Biochemist: The target is a SET domain-containing protein from Aestuariispira insulae.

Target sequence: MEKGPSQAGESVWTDDQIPDLPGKLSHRIDGIEVRETGSQTKGRGLFAIRPIPAKTVLDLSPVHIIPPADYRIIRDLGCRHHIFAWDQHNGEEISAAIAYGILSFCNHGDQPNARIARDMAGCRMALISTCDIRADEEITIRYFNTRFRDEPN

Starting binder: QNPSFAVDLFLRIRADGNTVYVFVALEEEDDEERLRLRIVKDGKTYDLSFDLDKITDEAVERIIRRALKELFGLDPEDLEFEVLSPRGR

A model of the two together, with the target as the first chain:
């Protein structure tokens, strides 16, 4: 396992890589839908109705940016479970975003088949498949906070 | 002010009178996954990048503990983590 700070090409920060996105403010493929997962702790999730190839933009939606001052208040409220982190500010703060897309129903998977990408300049968020997804398979992304959080569902 | 950083996890870490802020991003570049850390302490920013075969919460935690020891001499076993980012769904 070769680890350590990367040397190559040191742009200190890069945006999420986003494939060619539709020119519209929003886009959603046919063939995805929200379903009950059958798990009381997970509730609802996003599912494929039919096979979806890897590297497909599944959902693209505008976001509403929550400025850092507002996020600091929201951080202590239950509604934080329905929003995403956005950008880093002032060294010690973040903005957050409300995503208006169906991607907000994606659950975490330990072996995810999709990822989130942020169009920071266009204030949009995309859900993109990372592998081929079978019909009726749940579409999942990675959350990096499951080990660090000591919070109720 | 630093350039845009697409935050996936935002932590405040306390140890023996020290406070450190850590911002974590998962980035995909040319079908490879890269973990990036932006660490802020005493108004100074430290940027680190890691190319990992498998990014897990355990690996991220170990990398953070190691970085704080190497950068600031903080005891890895004496860190209190607080999640400040929202839980994405």
């Amino acid at each position: 396992m070769e680890k350590g700070p990367s040397q190559a090409g040191e742009s200190v920060w890069t945006d999420d890589q986003i494939p060619d996105l539709p020119g519209k403010l929003s886009h959603r493929i046919d063939g995805i839908e929200v379903r009950e997962t059958g798990s009381q702790t997970k509730g609802r999730g996003l599912f494929a109705i039919r096979p979806i190839p890897a590297k497909t933009v599944l959902d693209l939606s505008p976001v509403h940016i929550i400025p850092p001052a507002d996020y600091r208040i929201i951080r202590d409220l239950g509604c934080r479970h329905h929003i995403f982190a956005w950008d880093q500010h002032n060294g010690e703060e973040i903005s957050a975003a409300i995503a208006y897309g169906i991607l907000s129903f994606c659950n975490h998977g330990d072996q995810p088949n999709a990822r989130i990408a942020r169009d920071m300049a266009g204030c949009r968020m995309a859900l993109i498949s990372t592998c081929d997804i079978r019909a009726d398979e749940e579409i999942t992304i990675r959350y990096f906070n499951t080990r660090f959080r000591d919070e109720p569902n | 002010q630093n350039p845009s950083f697409a935050v996936d996890l935002f932590l405040r870490i306390r140890a023996d009178g020290n406070t450190v802020y850590v911002f974590v991003a998962l980035e995909e570049e040319d079908d490879e996954e890269r973990l990036r850390l932006r660490i802020v302490k005493d108004g100074k920013t430290y940027d680190l990048s890691f190319d990992l075969d498998k990014i897990t919460d355990e690996a991220v935690e170990r990398i953070i503990r190691r970085a704080l020891k190497e950068l600031f001499g903080l005891d890895p076993e004496d860190l209190e983590f607080e999640v400040l980012s929202p839980r994405g769904r």

Structural biologist: All the structures and binding outcomes here come from computation, and none has been measured.

Biochemist: How does E61D+R87N affect the binder compared with the starting parent?

Structural biologist: It probably matches the parent. The shorter Asp61 in the binder's first helix keeps the salt bridge to target Arg147. In the tail, Asn87 gives up Arg87's contact with target Arg149 but hydrogen-bonds to target His81 and Asn145. The binder resettles and its Glu58 loses a salt bridge to Arg147, so gains and losses may cancel. Neither swap is kept.

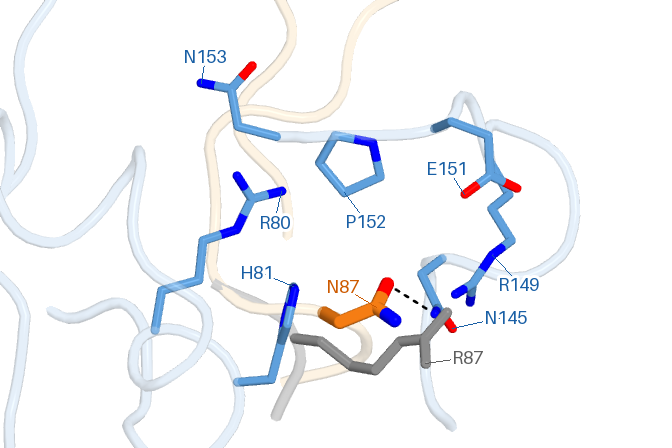
R87N near target His81, Asn145 and Arg149, with the old side chain gray, the new one orange and target residues blue. Only one of the repeated predictions is pictured each time, with dashes for its possible hydrogen bonds; the text follows the consensus of the predictions, so the two can differ.

Biochemist: Should L48M go into affinity maturation?

Structural biologist: It's optional; predicted binding seems unaffected. Leu48, on the binder's fourth strand, only grazes target Pro5, and methionine finds no lasting partner. There is apparently little to lose here, and the parent stays.

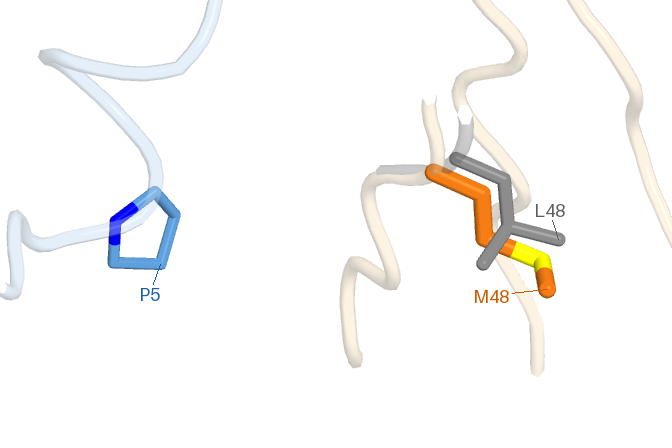
L48M beside target Pro5.

Biochemist: How does F10Q look for binding?

Structural biologist: Promising: predicted binding improves. Phe10, on the binder's first strand, lies against target Glu92, Glu93 and Ile94. Gln10 keeps the Ile94 contact and adds a hydrogen bond to the Glu92 backbone. An amide plausibly suits this partly polar patch better than a ring that cannot make that bond. Binder Arg12 also no longer sits near the similarly charged target Arg75. This variant becomes the parent.

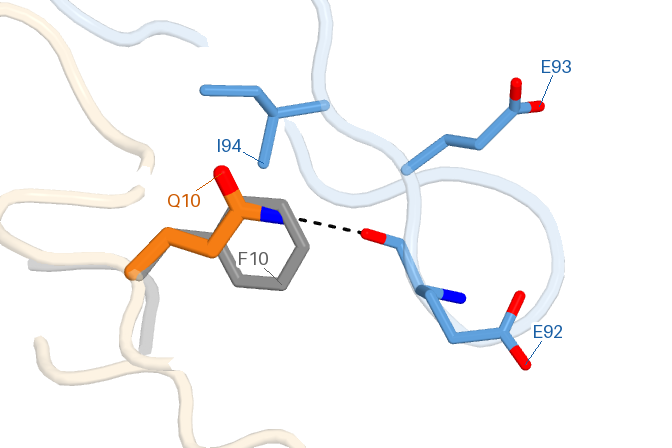
F10Q with target Glu92, Glu93 and Ile94.

Biochemist: Where does D78E stand relative to the new parent?

Structural biologist: Level with it, by prediction. This binder loop position makes no persistent contact with either acid, so lengthening the side chain presumably changes nothing the target feels. Asp78 stays.

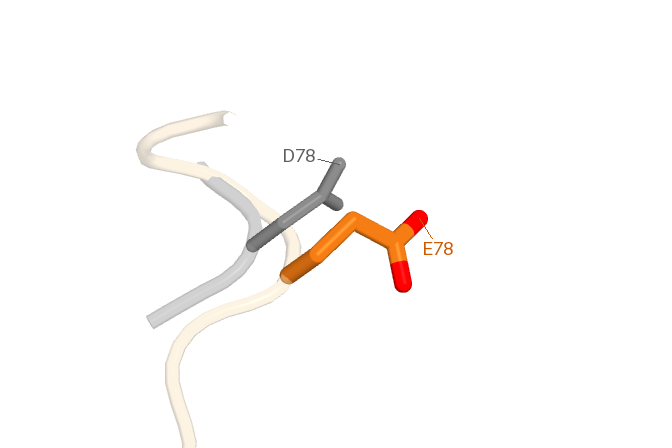
D78E, with no target residue near enough to be drawn.

Biochemist: Does K54R improve binding?

Structural biologist: No, it's predicted to be roughly neutral. The binder loop keeps its positive charge, and neither lysine nor arginine reliably engages the target. We keep Lys54.

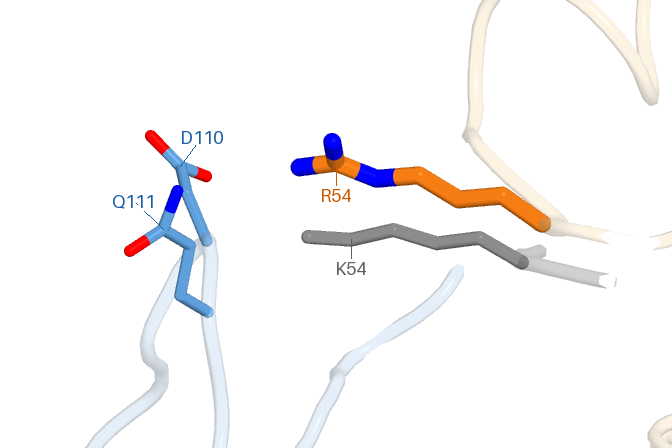
K54R with target Asp110 and Gln111.

Biochemist: Tighter or looser after Q10I+G88Q?

Structural biologist: Much looser, in the prediction. Ile10 still touches target Ile94 but cannot hydrogen-bond to the Glu92 backbone. In the binder's tail, Gly88 has a backbone hydrogen bond with target Ile83; Gln88 loses it and only brushes target His81, Asn145 and Arg149. Glycine may allow a backbone shape that glutamine resists. Binder Val7 also loses its packing against target Trp86 and Ile94. I can't divide the blame between the swaps, and both are dropped.

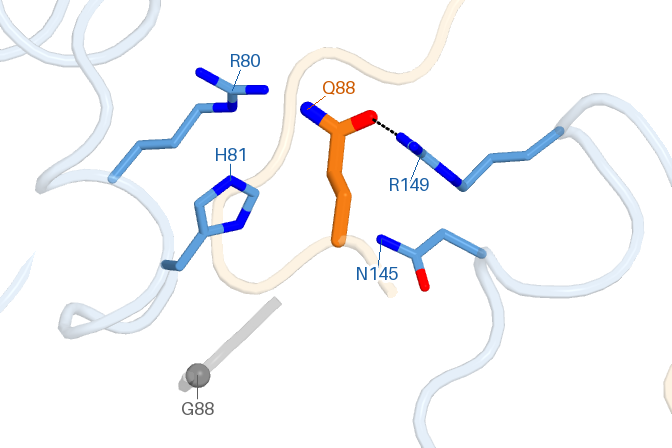
G88Q near target His81, Asn145 and Arg149, with the old binder overlaid on the new pose.

Biochemist: What is the effect of S49A+P86I against the parent?

Structural biologist: It probably underperforms. Ser49, on the binder's fourth strand, has no regular partner in this parent, and alanine merely skims target Pro5. In the tail, Pro86 nestles against target Tyr71, Ile83, Phe84 and Ala85. Isoleucine reaches target Arg80 but loses Tyr71 and Ala85, and the binder shifts, parting its Leu84 from target Arg75. I suspect proline's rigid ring helps seat the tail, though the paired swap leaves that unproven. Neither is kept.

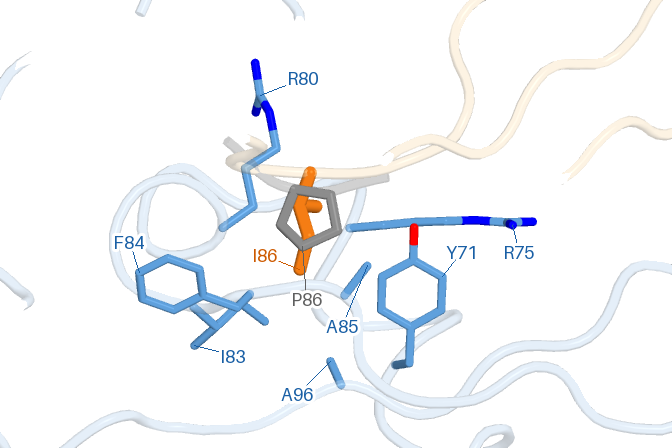
P86I among target Tyr71, Arg80, Ile83, Phe84 and Ala85.

Biochemist: Is D31N worth taking into maturation?

Structural biologist: It's optional, with no evident change in predicted binding. Asp31, in a binder loop, forms a salt bridge with target Lys55, and asparagine replaces that with a hydrogen bond. A polar partner seems sufficient there, charged or not. The parent is unchanged.

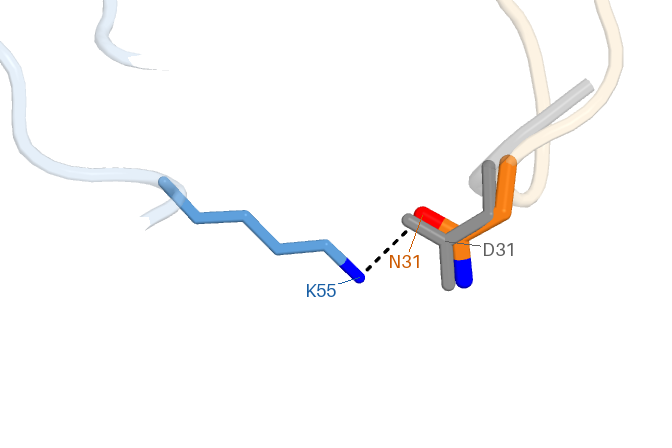
D31N beside target Lys55.

Biochemist: How does E32A look?

Structural biologist: Unremarkable, with modelled binding unchanged. Neither glutamate nor alanine at this spot on the binder's third strand holds on to the target, so the charge looks dispensable. Glu32 remains.

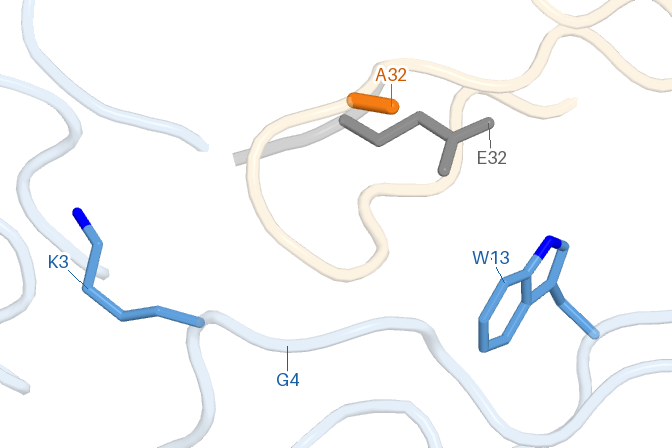
E32A with target Lys3, Gly4 and Trp13.

Biochemist: And where does R34T place?

Structural biologist: Level with the parent in predicted binding. It is on the same binder strand, and again neither side chain has a lasting contact. Threonine generally suits strands, but that brings no visible advantage, so Arg34 stays.

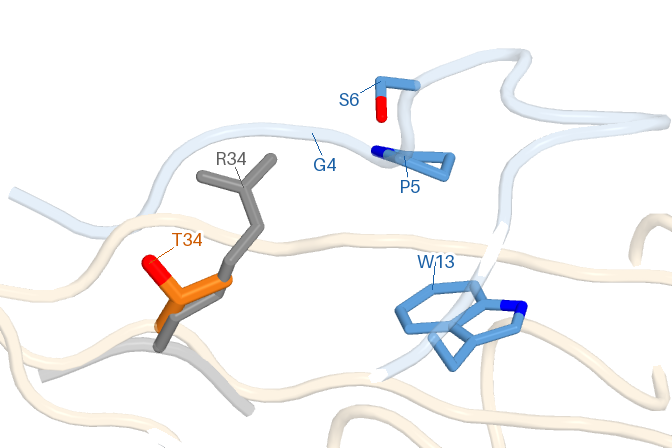
R34T with target Gly4, Pro5, Ser6 and Trp13.

Biochemist: Does E27H+L48V help binding?

Structural biologist: No, the prediction is about neutral. Glu27, on the binder's second strand, sits near another acid, target Asp15. Histidine removes that possible repulsion but makes no firm contact of its own. Binder Val48 rests against target Pro5, which Leu48 doesn't consistently do in this parent. Both changes sound helpful, but they may be too peripheral to matter. Neither is kept.

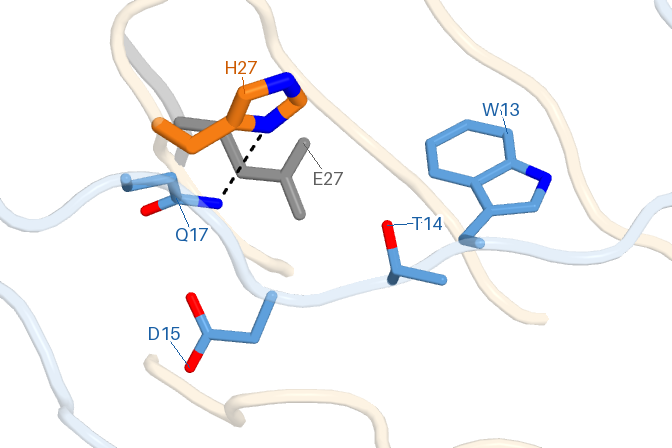
E27H near target Trp13, Thr14, Asp15 and Gln17.

Biochemist: Tighter or looser with F5R+R89V?

Structural biologist: Predicted to be looser. Near the binder's N-terminus, Arg5 preserves Phe5's backbone pairing with target Gln88 but loses the hydrogen bond to target Asp87. At the other end, Arg89 has backbone hydrogen bonds with target His81 and His82. Val89 gives those up and lies against target Ile116, Ile141 and Tyr143 as the binder repositions. The new hydrophobic contacts apparently don't repay the losses, but either swap could be responsible. Both are dropped.

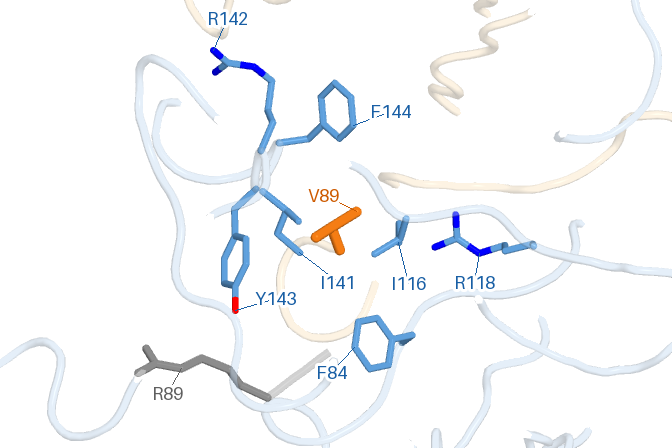
R89V near target Ile116, Ile141 and Tyr143, with the old binder superimposed on the new pose.

Biochemist: How does E61Q compare with the parent?

Structural biologist: It probably binds about as well. Binder Gln61 keeps touching target Phe148 but loses glutamate's salt bridge and packing with target Arg147. That suggests the bridge contributes little, perhaps because water competes for both charges. Glu61 is retained.

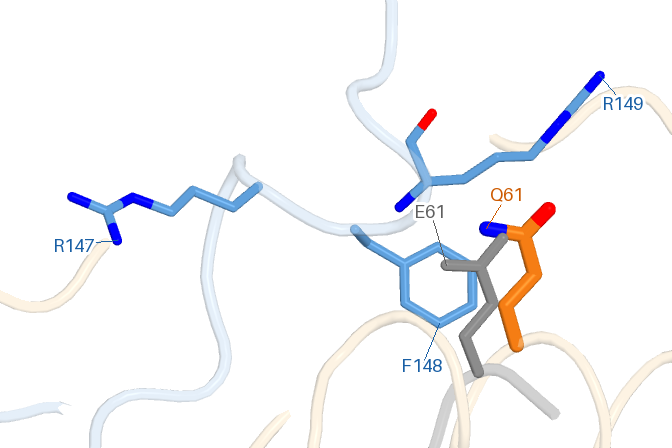
E61Q with target Arg147, Phe148 and Arg149.

Biochemist: Should L26V+R87N go into maturation?

Structural biologist: Yes; it seems to boost predicted binding. Val26, on the binder's second strand, maintains leucine's contact with target Phe144. Binder Arg87 lies against target Arg149, positive beside positive, whereas Asn87 avoids that pairing and hydrogen-bonds to target His81. The binder also adjusts its position, bringing its Asp57 against target Arg142. Charge relief is a tempting explanation, but R87N gave no gain alongside E61D on the starting parent, so I can't credit it alone. Both swaps enter the new parent.

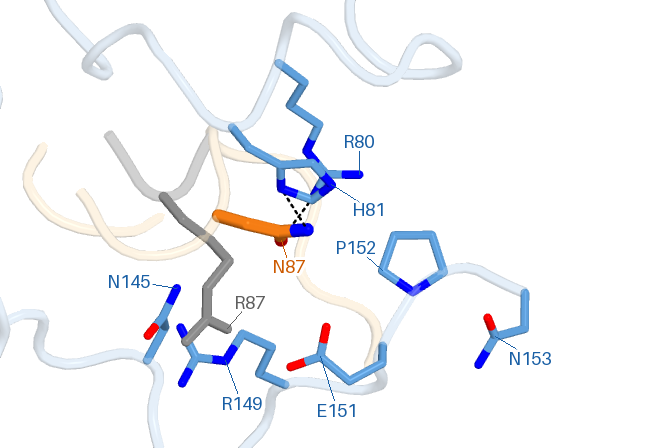
R87N with target His81, Asn145 and Arg149.

Biochemist: How does V26Y+I55V look?

Structural biologist: Promising, with better predicted binding. Binder Tyr26 keeps the contact with target Phe144 and extends to target Arg115. An aromatic ring can lie against both another ring and an arginine, which may be why it fits. Val55, in a binder loop, preserves isoleucine's backbone hydrogen bond to target Arg142. Elsewhere, binder Leu9, Ile64 and Val83 gain contacts with target Phe144, Phe148 and Asn145, respectively. The gain belongs to the pair, and both are carried forward.

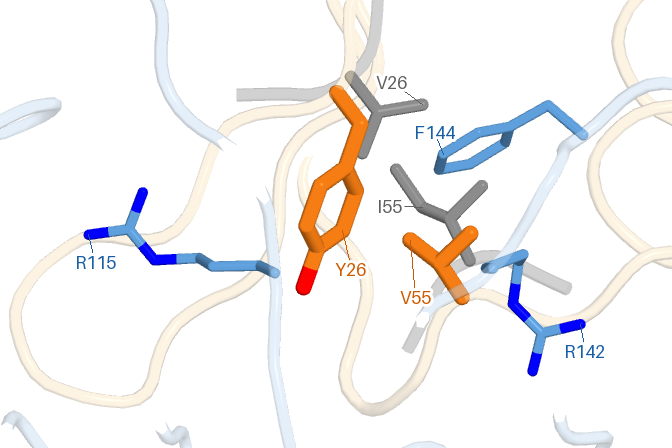
V26Y+I55V with target Arg115, Arg142 and Phe144.

Biochemist: Where does L52E+R89Q stand against that parent?

Structural biologist: Behind it, by prediction. Leu52, on the binder's fourth strand, doesn't engage the target, and glutamate there puts a negative charge near target Glu2. In this parent, binder Arg89 lies against target Phe84 and Tyr143 and hydrogen-bonds to target Asn107 and the backbones of Ser104 and Phe105. The shorter, neutral Gln89 retains only Tyr143. Binder Val60 and Ile64 also come away from target Phe148. Repulsion, the lost tail anchor or both could explain the decline. Neither swap is kept.

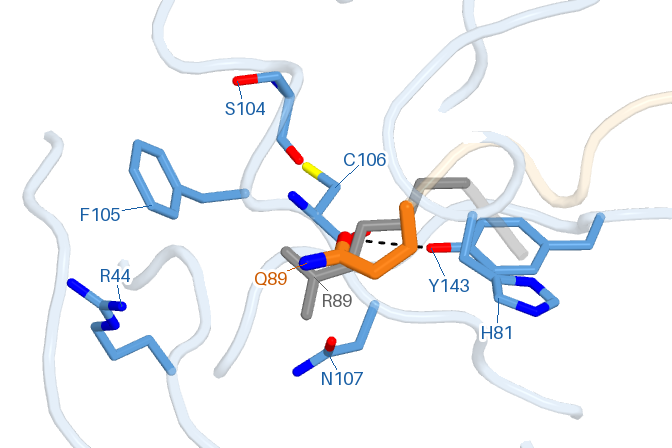
R89Q with target Ser104, Phe105, Asn107 and Tyr143.

Biochemist: Which design comes out best overall?

Structural biologist: The parent carrying F10Q+L26Y+I55V+R87N. It is predicted to bind far better than the start, with a confidently modelled interface.

Final binder: QNPSFAVDLQLRIRADGNTVYVFVAYEEEDDEERLRLRIVKDGKTYDLSFDLDKVTDEAVERIIRRALKELFGLDPEDLEFEVLSPNGR

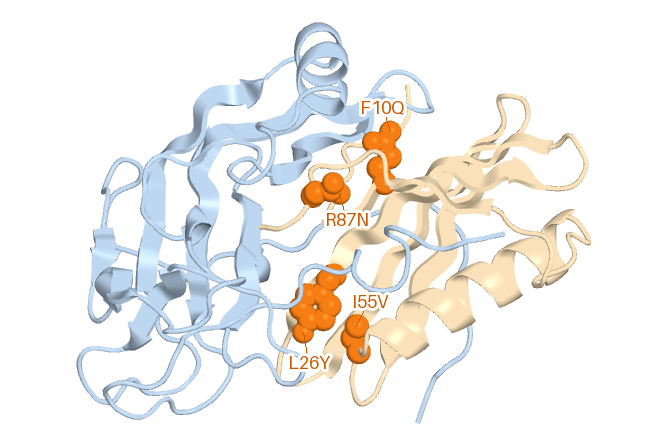
The whole final complex, with the target pale blue, the binder pale orange and side chains that differ from the start as orange spheres.

Biochemist: What does this target want from a binder?

Structural biologist: The predictions favor hydrophobic cover for target Phe144 and Phe148, supplied by binder Leu9, Leu11, Val60, Ile64, Phe81 and Val83, with aromatic Tyr26 spanning Phe144 and Arg115. Binder Phe5 and Val7 pair through their backbones with target Gln88 and Trp86, and Asp8 forms a salt bridge with target Arg118. Most of those positions are never varied, so their roles rest on the modelled structure.

The clearest single preference is glutamine at binder position 10, where it can hydrogen-bond to the backbone of target Glu92. In the tail, the predictions favor rigid Pro86, neutral polar Asn87, flexible Gly88 and a long, hydrogen-bonding Arg89, although that evidence comes from paired swaps.

They argue against replacing Pro86, Gly88 or Arg89, and suggest caution about placing an acid near target Glu2. They offer little reward for the swaps tried at binder positions 27, 32, 34, 48, 54 and 78, and the salt bridges at 31 and 61 can each give way to a neutral amide with no clear predicted cost.